# Antibody substitutions against a STAS-like domain-containing protein

An asparagine on a helix is the hub of this site on the STAS-like domain-containing protein of *Clostridioides difficile*: both chains of the starting antibody Fv hydrogen-bond to it. All structures and outcomes here are computer predictions, not measurements.

Target sequence: MWKIFRNKTIRKKIRTDIINSIKKGEKVIFDFNGVSIISNSFADECFGKILEEMELQTLVNNTEFKDTNDNIRIIIKSVLRKY

Starting Fv: VH: EVQLVQSGPELKKPGASVKVSCKASGYTFKDNQINWVRQAPGQGLEWMGWINLFSGKPTYADDFKGRFVFSLDTSVSTAYLQISSLKAEDTAVYYCERVGNGDNWGQGTLVTVSS VL: DIQVTQSPSSLSASVGDRVTITCITSTDNPMFTNWYQQKPGKVPKLLISGFGRLQPGVPSRFSGSGSGTDFTLTISSLQPEDVATYYCLQMYFGTNTFGQGTKVEIK

Modelled complex:
Amino acid sequence: MWKIFRNKTIRKKIRTDIINSIKKGEKVIFDFNGVSIISNSFADECFGKILEEMELQTLVNNTEFKDTNDNIRIIIKSVLRKY
Amino acid sequence: EVQLVQSGPELKKPGASVKVSCKASGYTFKDNQINWVRQAPGQGLEWMGWINLFSGKPTYADDFKGRFVFSLDTSVSTAYLQISSLKAEDTAVYYCERVGNGDNWGQGTLVTVSS
Amino acid sequence: DIQVTQSPSSLSASVGDRVTITCITSTDNPMFTNWYQQKPGKVPKLLISGFGRLQPGVPSRFSGSGSGTDFTLTISSLQPEDVATYYCLQMYFGTNTFGQGTKVEIK
């Protein structure tokens, strides 16, 4: 289970850990509790760049975006669409 | 380029078991999963689940938790579907599908279960 | 598992007609949809992935759209070679679900 962090330096480590967890067959939950807004840059570093390593179906089947609002969902979809 | 070649058709009696193979060729395992899909005669597609190509860990749709087992032998790039305690309602074509750039389906394996 | 309702179950249209097929899910969670075509006696073929991305070799008359719970496949000008059964696959956490299919025929 992964909680979302705002620190850009940590984002690359988080992405690597997410990818490794998915490759191990673990399920990853992105918990947005208490998060009302994210930037496109944050979403791309954490989620979008994962699609350089795996297909969208694999990412979606192994992850859950919990407690998102509409704006966060729009940003996540916009970022994933680029790949 | 990856091709998926499945084992041939099977004729089984109720209560028997069957193991369908799905061999990948063209050596790219970066796609991370193989999906299994069932199609009963004259019916639509049913998603059965998938297997992680790195870990060998299967995930099953609710209707396929039980008698259905996905497995993997990475040494021969082959995914397997085993169905135990076969029932007449298991009669279907079973497909493997690669998740990846583009789309690749095995040719399907007809499993017929009849007395 | 989530519920997926695909409509219509079948349709008959003339060459050149605009055809629309819809899939609706029972829940709104970041949902992504694949669209598949299966011609009689053939294996299924992916037409459109995820966000409406047309697969290589698929004619531009095919398009996918939608968000939230509603997703649509459109054939802008139906051709004789488009006779097939079409399926959506709703992708979500843990597993996926196919719609029941839409059989498309020419009048």

Numbering is sequential along each chain, not by an antibody scheme. The asparagine, target N61, bonds to heavy-chain Q33, light-chain N96 and the backbone of light-chain Y92 and G94. The heavy chain also covers target I22 to G25 and E55, while the light chain meets hydrophobic L56, V60, F65 and L80 and basic R73, K77 and R81 on the target. Each step modifies the baseline, the best design so far, and only improvements are carried forward.

## Light-chain P30->L + F93->Q

Light-chain P30->L + F93->Q comes out about level with the baseline in the prediction. In CDR-L1, leucine keeps proline's contacts with target F65 and R73 and adds K77. In CDR-L3, phenylalanine lies across target K27, N62, T63 and E64, whereas glutamine retains only E64, and the neighboring backbone bonds to N61 disappear. Gains and losses may cancel.

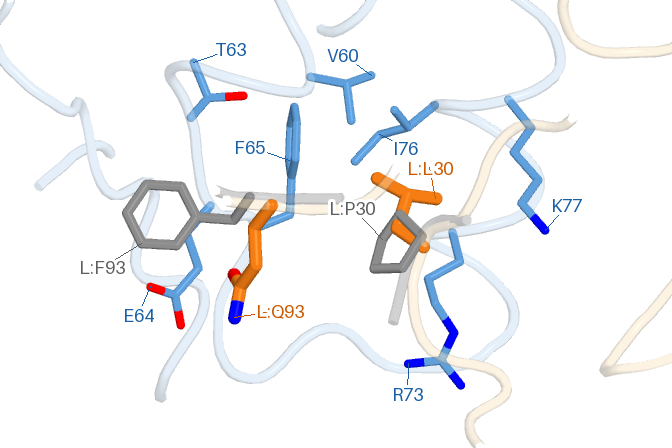
Light-chain P30->L + F93->Q, with old side chains in gray, new ones in orange, and target residues including E64, F65, R73 and K77 in blue. Only one of the repeated predictions is pictured each time, with dashes for its possible hydrogen bonds; the text counts only contacts that most of the models share.

## Light-chain P30->I + F93->S

Light-chain P30->I + F93->S leaves predicted binding essentially unchanged. Isoleucine here loses target F65 and R73 and only grazes K77. Serine trades broad aromatic packing for hydrogen bonds to target K27 and E64, which may offset the loss of the loop's backbone bonds to N61.

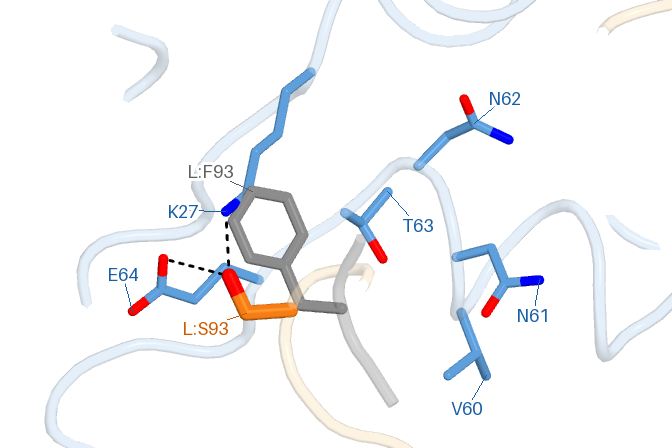
Light-chain F93->S with target K27, N61 and E64.

## Light-chain P30->V + L89->F

Light-chain P30->V + L89->F gives a poorer predicted binder. Valine gives up target F65 and R73 without finding a lasting partner, while phenylalanine rests against Q57, which leucine hardly reaches. Either the lost packing or the added bulk could be responsible.

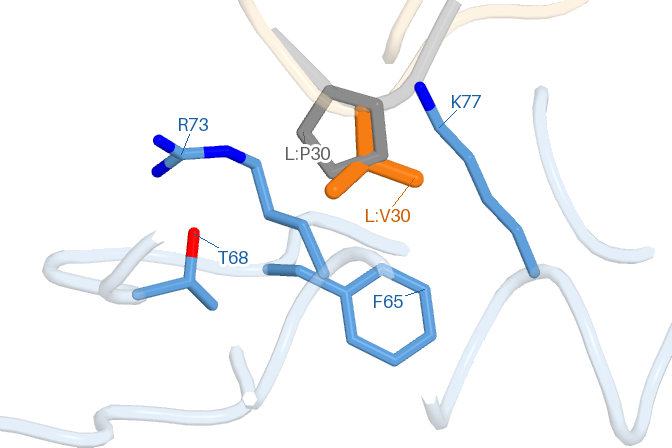
Light-chain P30->V with target F65, R73 and K77.

## Light-chain N96->L

With light-chain N96->L, the design falls far behind in the prediction. Leucine is close to asparagine in size but cannot make its hydrogen bond to target N61, and it leans on Q57 instead. Light-chain Y92 also loses N61, and heavy-chain N35 loses target Q57. New CDR-L3 contacts with target V60 and F65 apparently cannot replace this polar network.

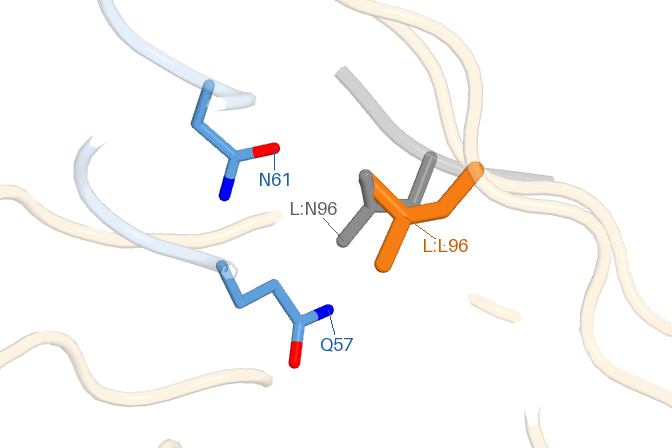
Light-chain N96->L with target Q57 and N61.

## Heavy-chain S55->K + G100->I

Heavy-chain S55->K + G100->I is inferior by the score. Lysine contacts target K24 as serine does, and isoleucine in CDR-H3 stays as marginal to target E55 as glycine. A positive charge beside K24 may be unfavorable, and heavy-chain Q33 stops packing against target T58, but neither substitution is tested alone.

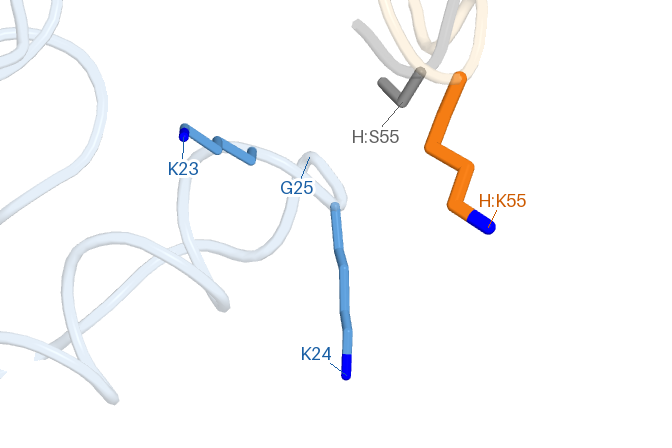
Heavy-chain S55->K with target K23, K24 and G25.

## Heavy-chain N52->Q + light-chain R53->L

The prediction puts heavy-chain N52->Q + light-chain R53->L behind the baseline. The longer amide in CDR-H2 preserves the bond to the backbone of target I22 and adds one to N62. Leucine in CDR-L2, however, cannot replace arginine's bond to the backbone of target Y83, and heavy-chain Q33 again loses its packing with target T58. These losses plausibly outweigh the gain.

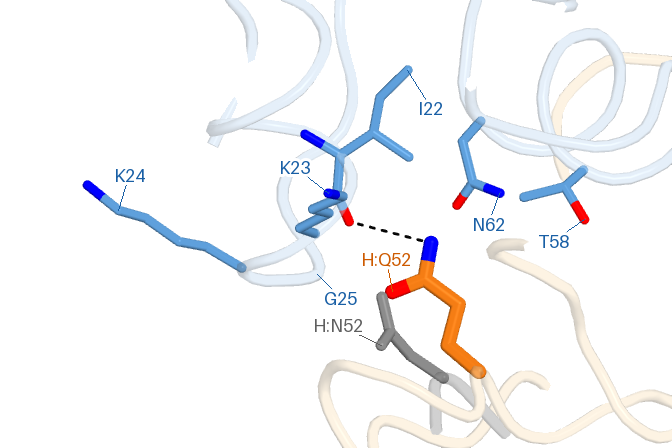
Heavy-chain N52->Q with target I22, T58 and N62.

## Light-chain N96->H

Light-chain N96->H yields a far poorer predicted binder. Histidine still hydrogen-bonds to target N61 and also presses against it and Q57, but light-chain Y92 and G94 lose their backbone bonds to N61. Taken with the leucine result, this suggests that the position needs a polar side chain compact enough to leave the surrounding loop seated.

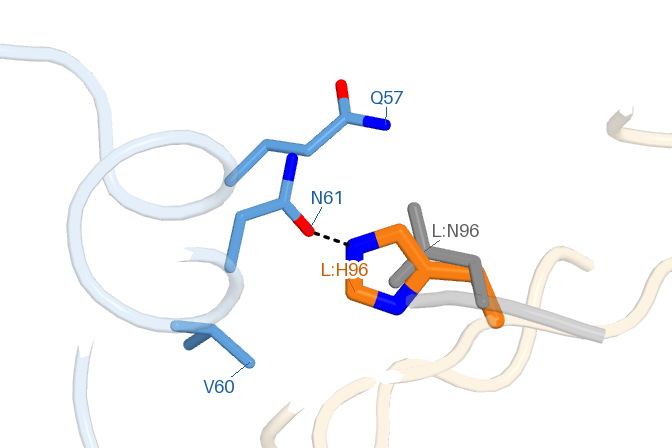
Light-chain N96->H with target Q57, V60 and N61.

## Heavy-chain N35->S + light-chain F51->L

By the score, heavy-chain N35->S + light-chain F51->L is inferior. The shorter serine loses asparagine's hydrogen bond to target Q57. In CDR-L2, leucine keeps phenylalanine's contacts with target L56, L80 and R81 but not K77. Shortening either side chain could contribute, despite a new bond from heavy-chain Q33 to target N62.

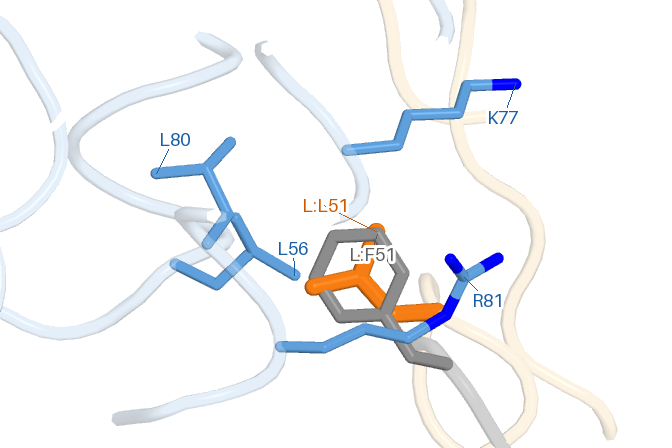
Light-chain F51->L with target L56, K77, L80 and R81.

## Light-chain F32->V + F51->K

Light-chain F32->V + F51->K comes out behind in the prediction. Valine still reaches the hydrophobic patch of target L56, V60 and L80. Lysine keeps only R81 of phenylalanine's partners, and light-chain R53 loses target Y83. Repulsion from target K77 and R81 is a plausible cause, although the removal of both aromatic rings may also matter.

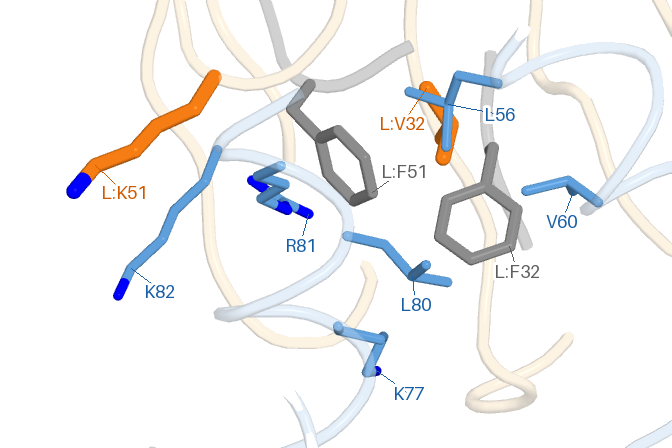
Light-chain F32->V + F51->K with target L56, V60, K77, L80 and R81.

## Light-chain F51->L + T95->I

Light-chain F51->L + T95->I roughly ties with the baseline by the score. Leucine this time keeps target K77, L80 and R81 and loses L56. Isoleucine bonds through its backbone to target N61, which threonine only brushes. Leucine thus appears tolerable here, hinting that heavy-chain N35->S contributes to the earlier deficit, though compensation by isoleucine is also possible.

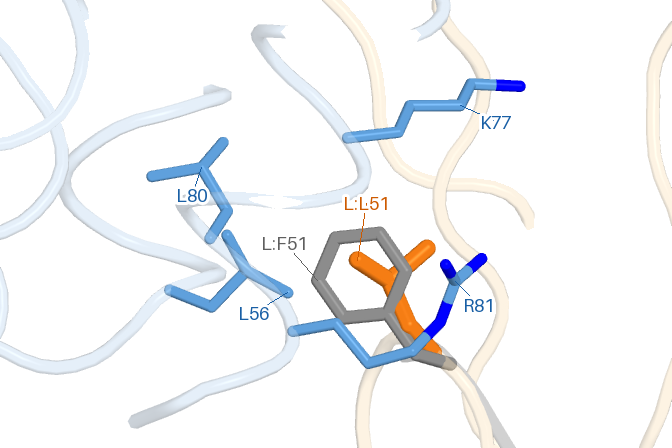
Light-chain F51->L beside target L56, K77, L80 and R81.

## Light-chain F93->W

Light-chain F93->W makes little difference to predicted binding. Tryptophan covers target K27, N62, T63 and E64 just as phenylalanine does, so the larger ring finds no new partner. Elsewhere, heavy-chain N32 gains a hydrogen bond to target T58 without evident benefit.

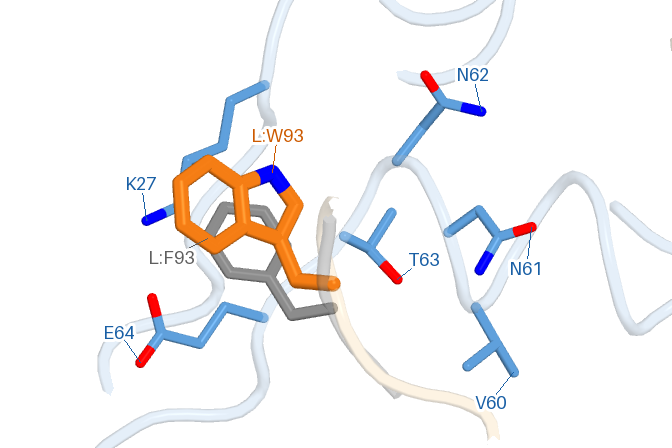
Light-chain F93->W with target K27, N62, T63 and E64.

## Light-chain P30->I

On its own, light-chain P30->I gives a better predicted binder and becomes the baseline. Isoleucine retains target F65 and R73 and extends to I76 and K77, while light-chain F93 gains a backbone bond to target V60. The branched hydrocarbon probably suits a surface built from nonpolar residues and the aliphatic stems of basic ones. The earlier leucine, isoleucine and valine variants each carry a second substitution, which may mask a benefit.

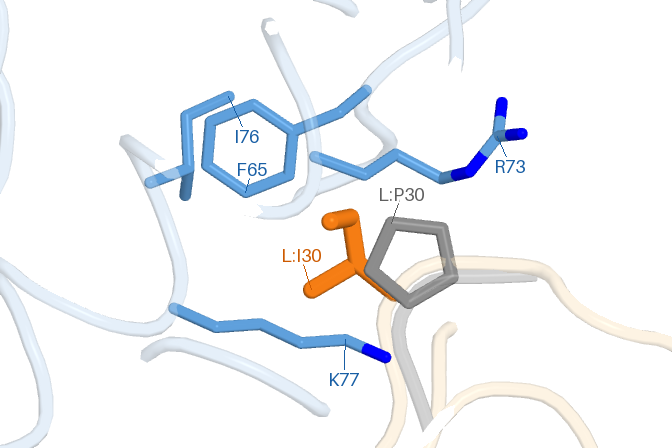
Light-chain P30->I with target F65, R73, I76 and K77.

## Heavy-chain F54->L + light-chain F93->T

Heavy-chain F54->L + light-chain F93->T is on a par with the new baseline in the prediction. Leucine takes over the ring's contact with target K23. Threonine gives up the backbone bond to target V60 and packs only against E64, but hydrogen-bonds to K27 and the backbone of T63. Polar contacts again seem able to stand in for aromatic ones here.

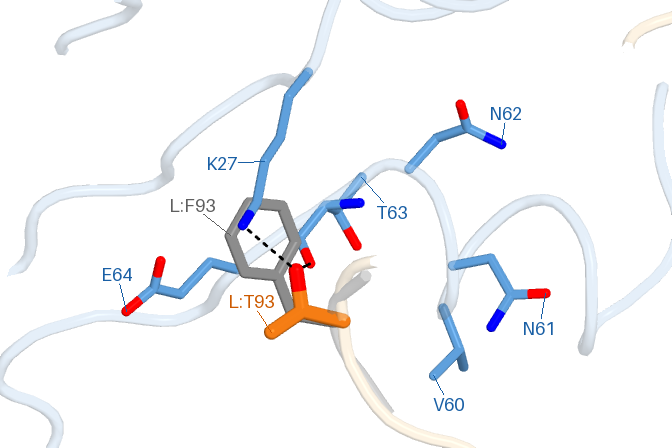
Light-chain F93->T with target K27, V60, T63 and E64.

## Light-chain F51->D + M91->V

Light-chain F51->D + M91->V is superior by the score, and both substitutions are carried forward. Where phenylalanine rests against target K77 and R81, aspartate forms salt bridges with them. Valine keeps methionine's contact with target Q57 and adds V60. CDR-L1 gains polar links to target R73 and K77, while the heavy chain loses hydrogen bonds to Q57 and T58. Charge complementarity would fit the leucine, lysine and aspartate results, but this step does not separate aspartate's effect from valine's.

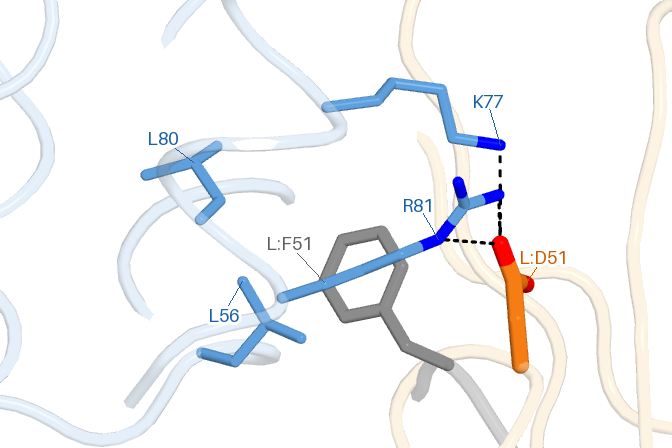
Light-chain F51->D with target L56, K77, L80 and R81.

## Heavy-chain F54->Y

The prediction scarcely distinguishes heavy-chain F54->Y from the baseline. Either ring lies against target K23, and the hydroxyl adds no bond to the target. Since leucine also makes this contact, a general nonpolar surface may suffice.

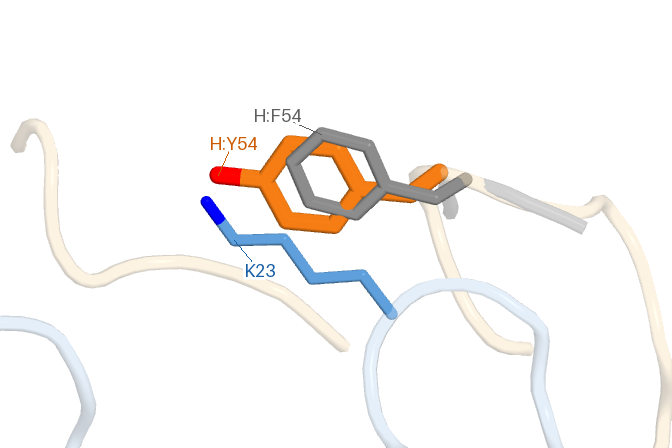
Heavy-chain F54->Y with target K23.

## Heavy-chain G102->I

Heavy-chain G102->I is about even with the baseline by the score. Neither residue at this CDR-H3 position engages the target consistently, which probably explains the indifference to added bulk. Adjacent heavy-chain N101 regains a backbone bond to target E55, to no clear advantage.

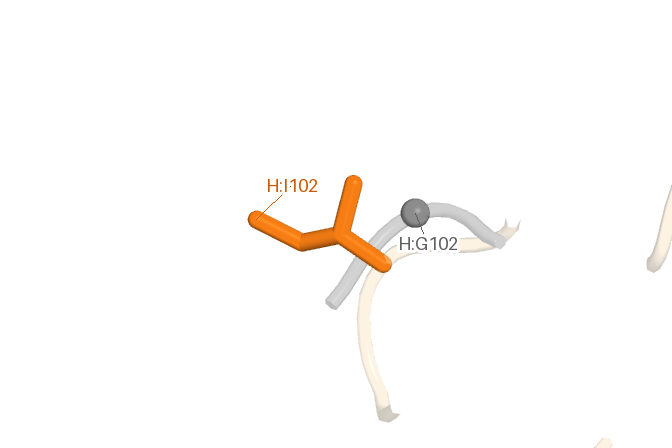
Heavy-chain G102->I, with no target residue near enough to be drawn.

## Heavy-chain N32->F + light-chain N29->G

Heavy-chain N32->F + light-chain N29->G comes out ahead in the prediction, and both are kept. In CDR-H1, asparagine packs only against target T58, whereas phenylalanine also reaches I22, K23 and M54. Neighboring heavy-chain D31 gains hydrogen bonds to target T58 and the backbone of E55. Glycine in CDR-L1, like the asparagine it replaces, only skims target R73. Burial of nonpolar surface by the ring is the more visible explanation, but glycine may contribute through loop flexibility.

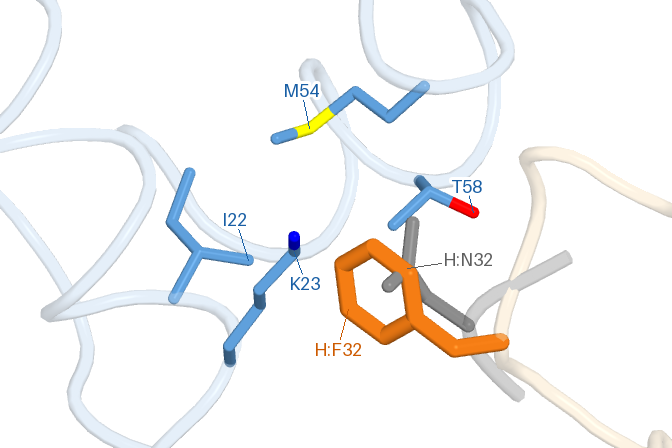
Heavy-chain N32->F with target I22, K23, M54 and T58.

## The resulting design

The best design carries heavy-chain N32->F and light-chain N29->G + P30->I + F51->D + M91->V. It is a far better predicted binder than the starting Fv, and its interface is modelled with confidence.

Final Fv: VH: EVQLVQSGPELKKPGASVKVSCKASGYTFKDFQINWVRQAPGQGLEWMGWINLFSGKPTYADDFKGRFVFSLDTSVSTAYLQISSLKAEDTAVYYCERVGNGDNWGQGTLVTVSS VL: DIQVTQSPSSLSASVGDRVTITCITSTDGIMFTNWYQQKPGKVPKLLISGDGRLQPGVPSRFSGSGSGTDFTLTISSLQPEDVATYYCLQVYFGTNTFGQGTKVEIK

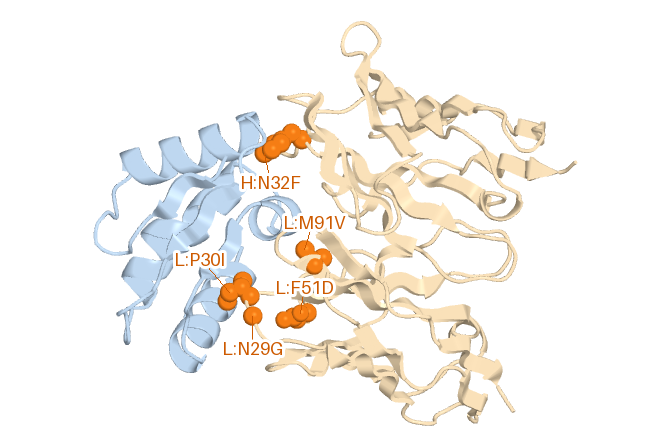
The whole final complex, with the target in pale blue, the binder in pale orange, and side chains that differ from the start as orange spheres.

## What this target wants from a binder

The predictions favor a polar center with nonpolar packing on either side. At the center, target N61 is held by heavy-chain Q33, the CDR-L3 backbone and light-chain N96, whose compact amide is strongly preferred to leucine or histidine.

Around it, the clearest gain is isoleucine at light-chain 30, against target F65, R73, I76 and K77. Paired substitutions also support an aromatic ring at heavy-chain 32 against target I22 and M54, a small hydrophobic residue at light-chain 91 against target V60, and an acidic residue at light-chain 51 facing target K77 and R81. Light-chain 93 appears to accept aromatic or polar side chains, and heavy-chain 54 and 102 offer no gain from the replacements tried.

Above all, the predictions argue against disturbing the bonds around target N61. Less firmly, because the evidence comes from pairs, they disfavor lysine opposite the target's basic residues, extra bulk at light-chain 89, and removal of light-chain R53 from its contact with the target backbone.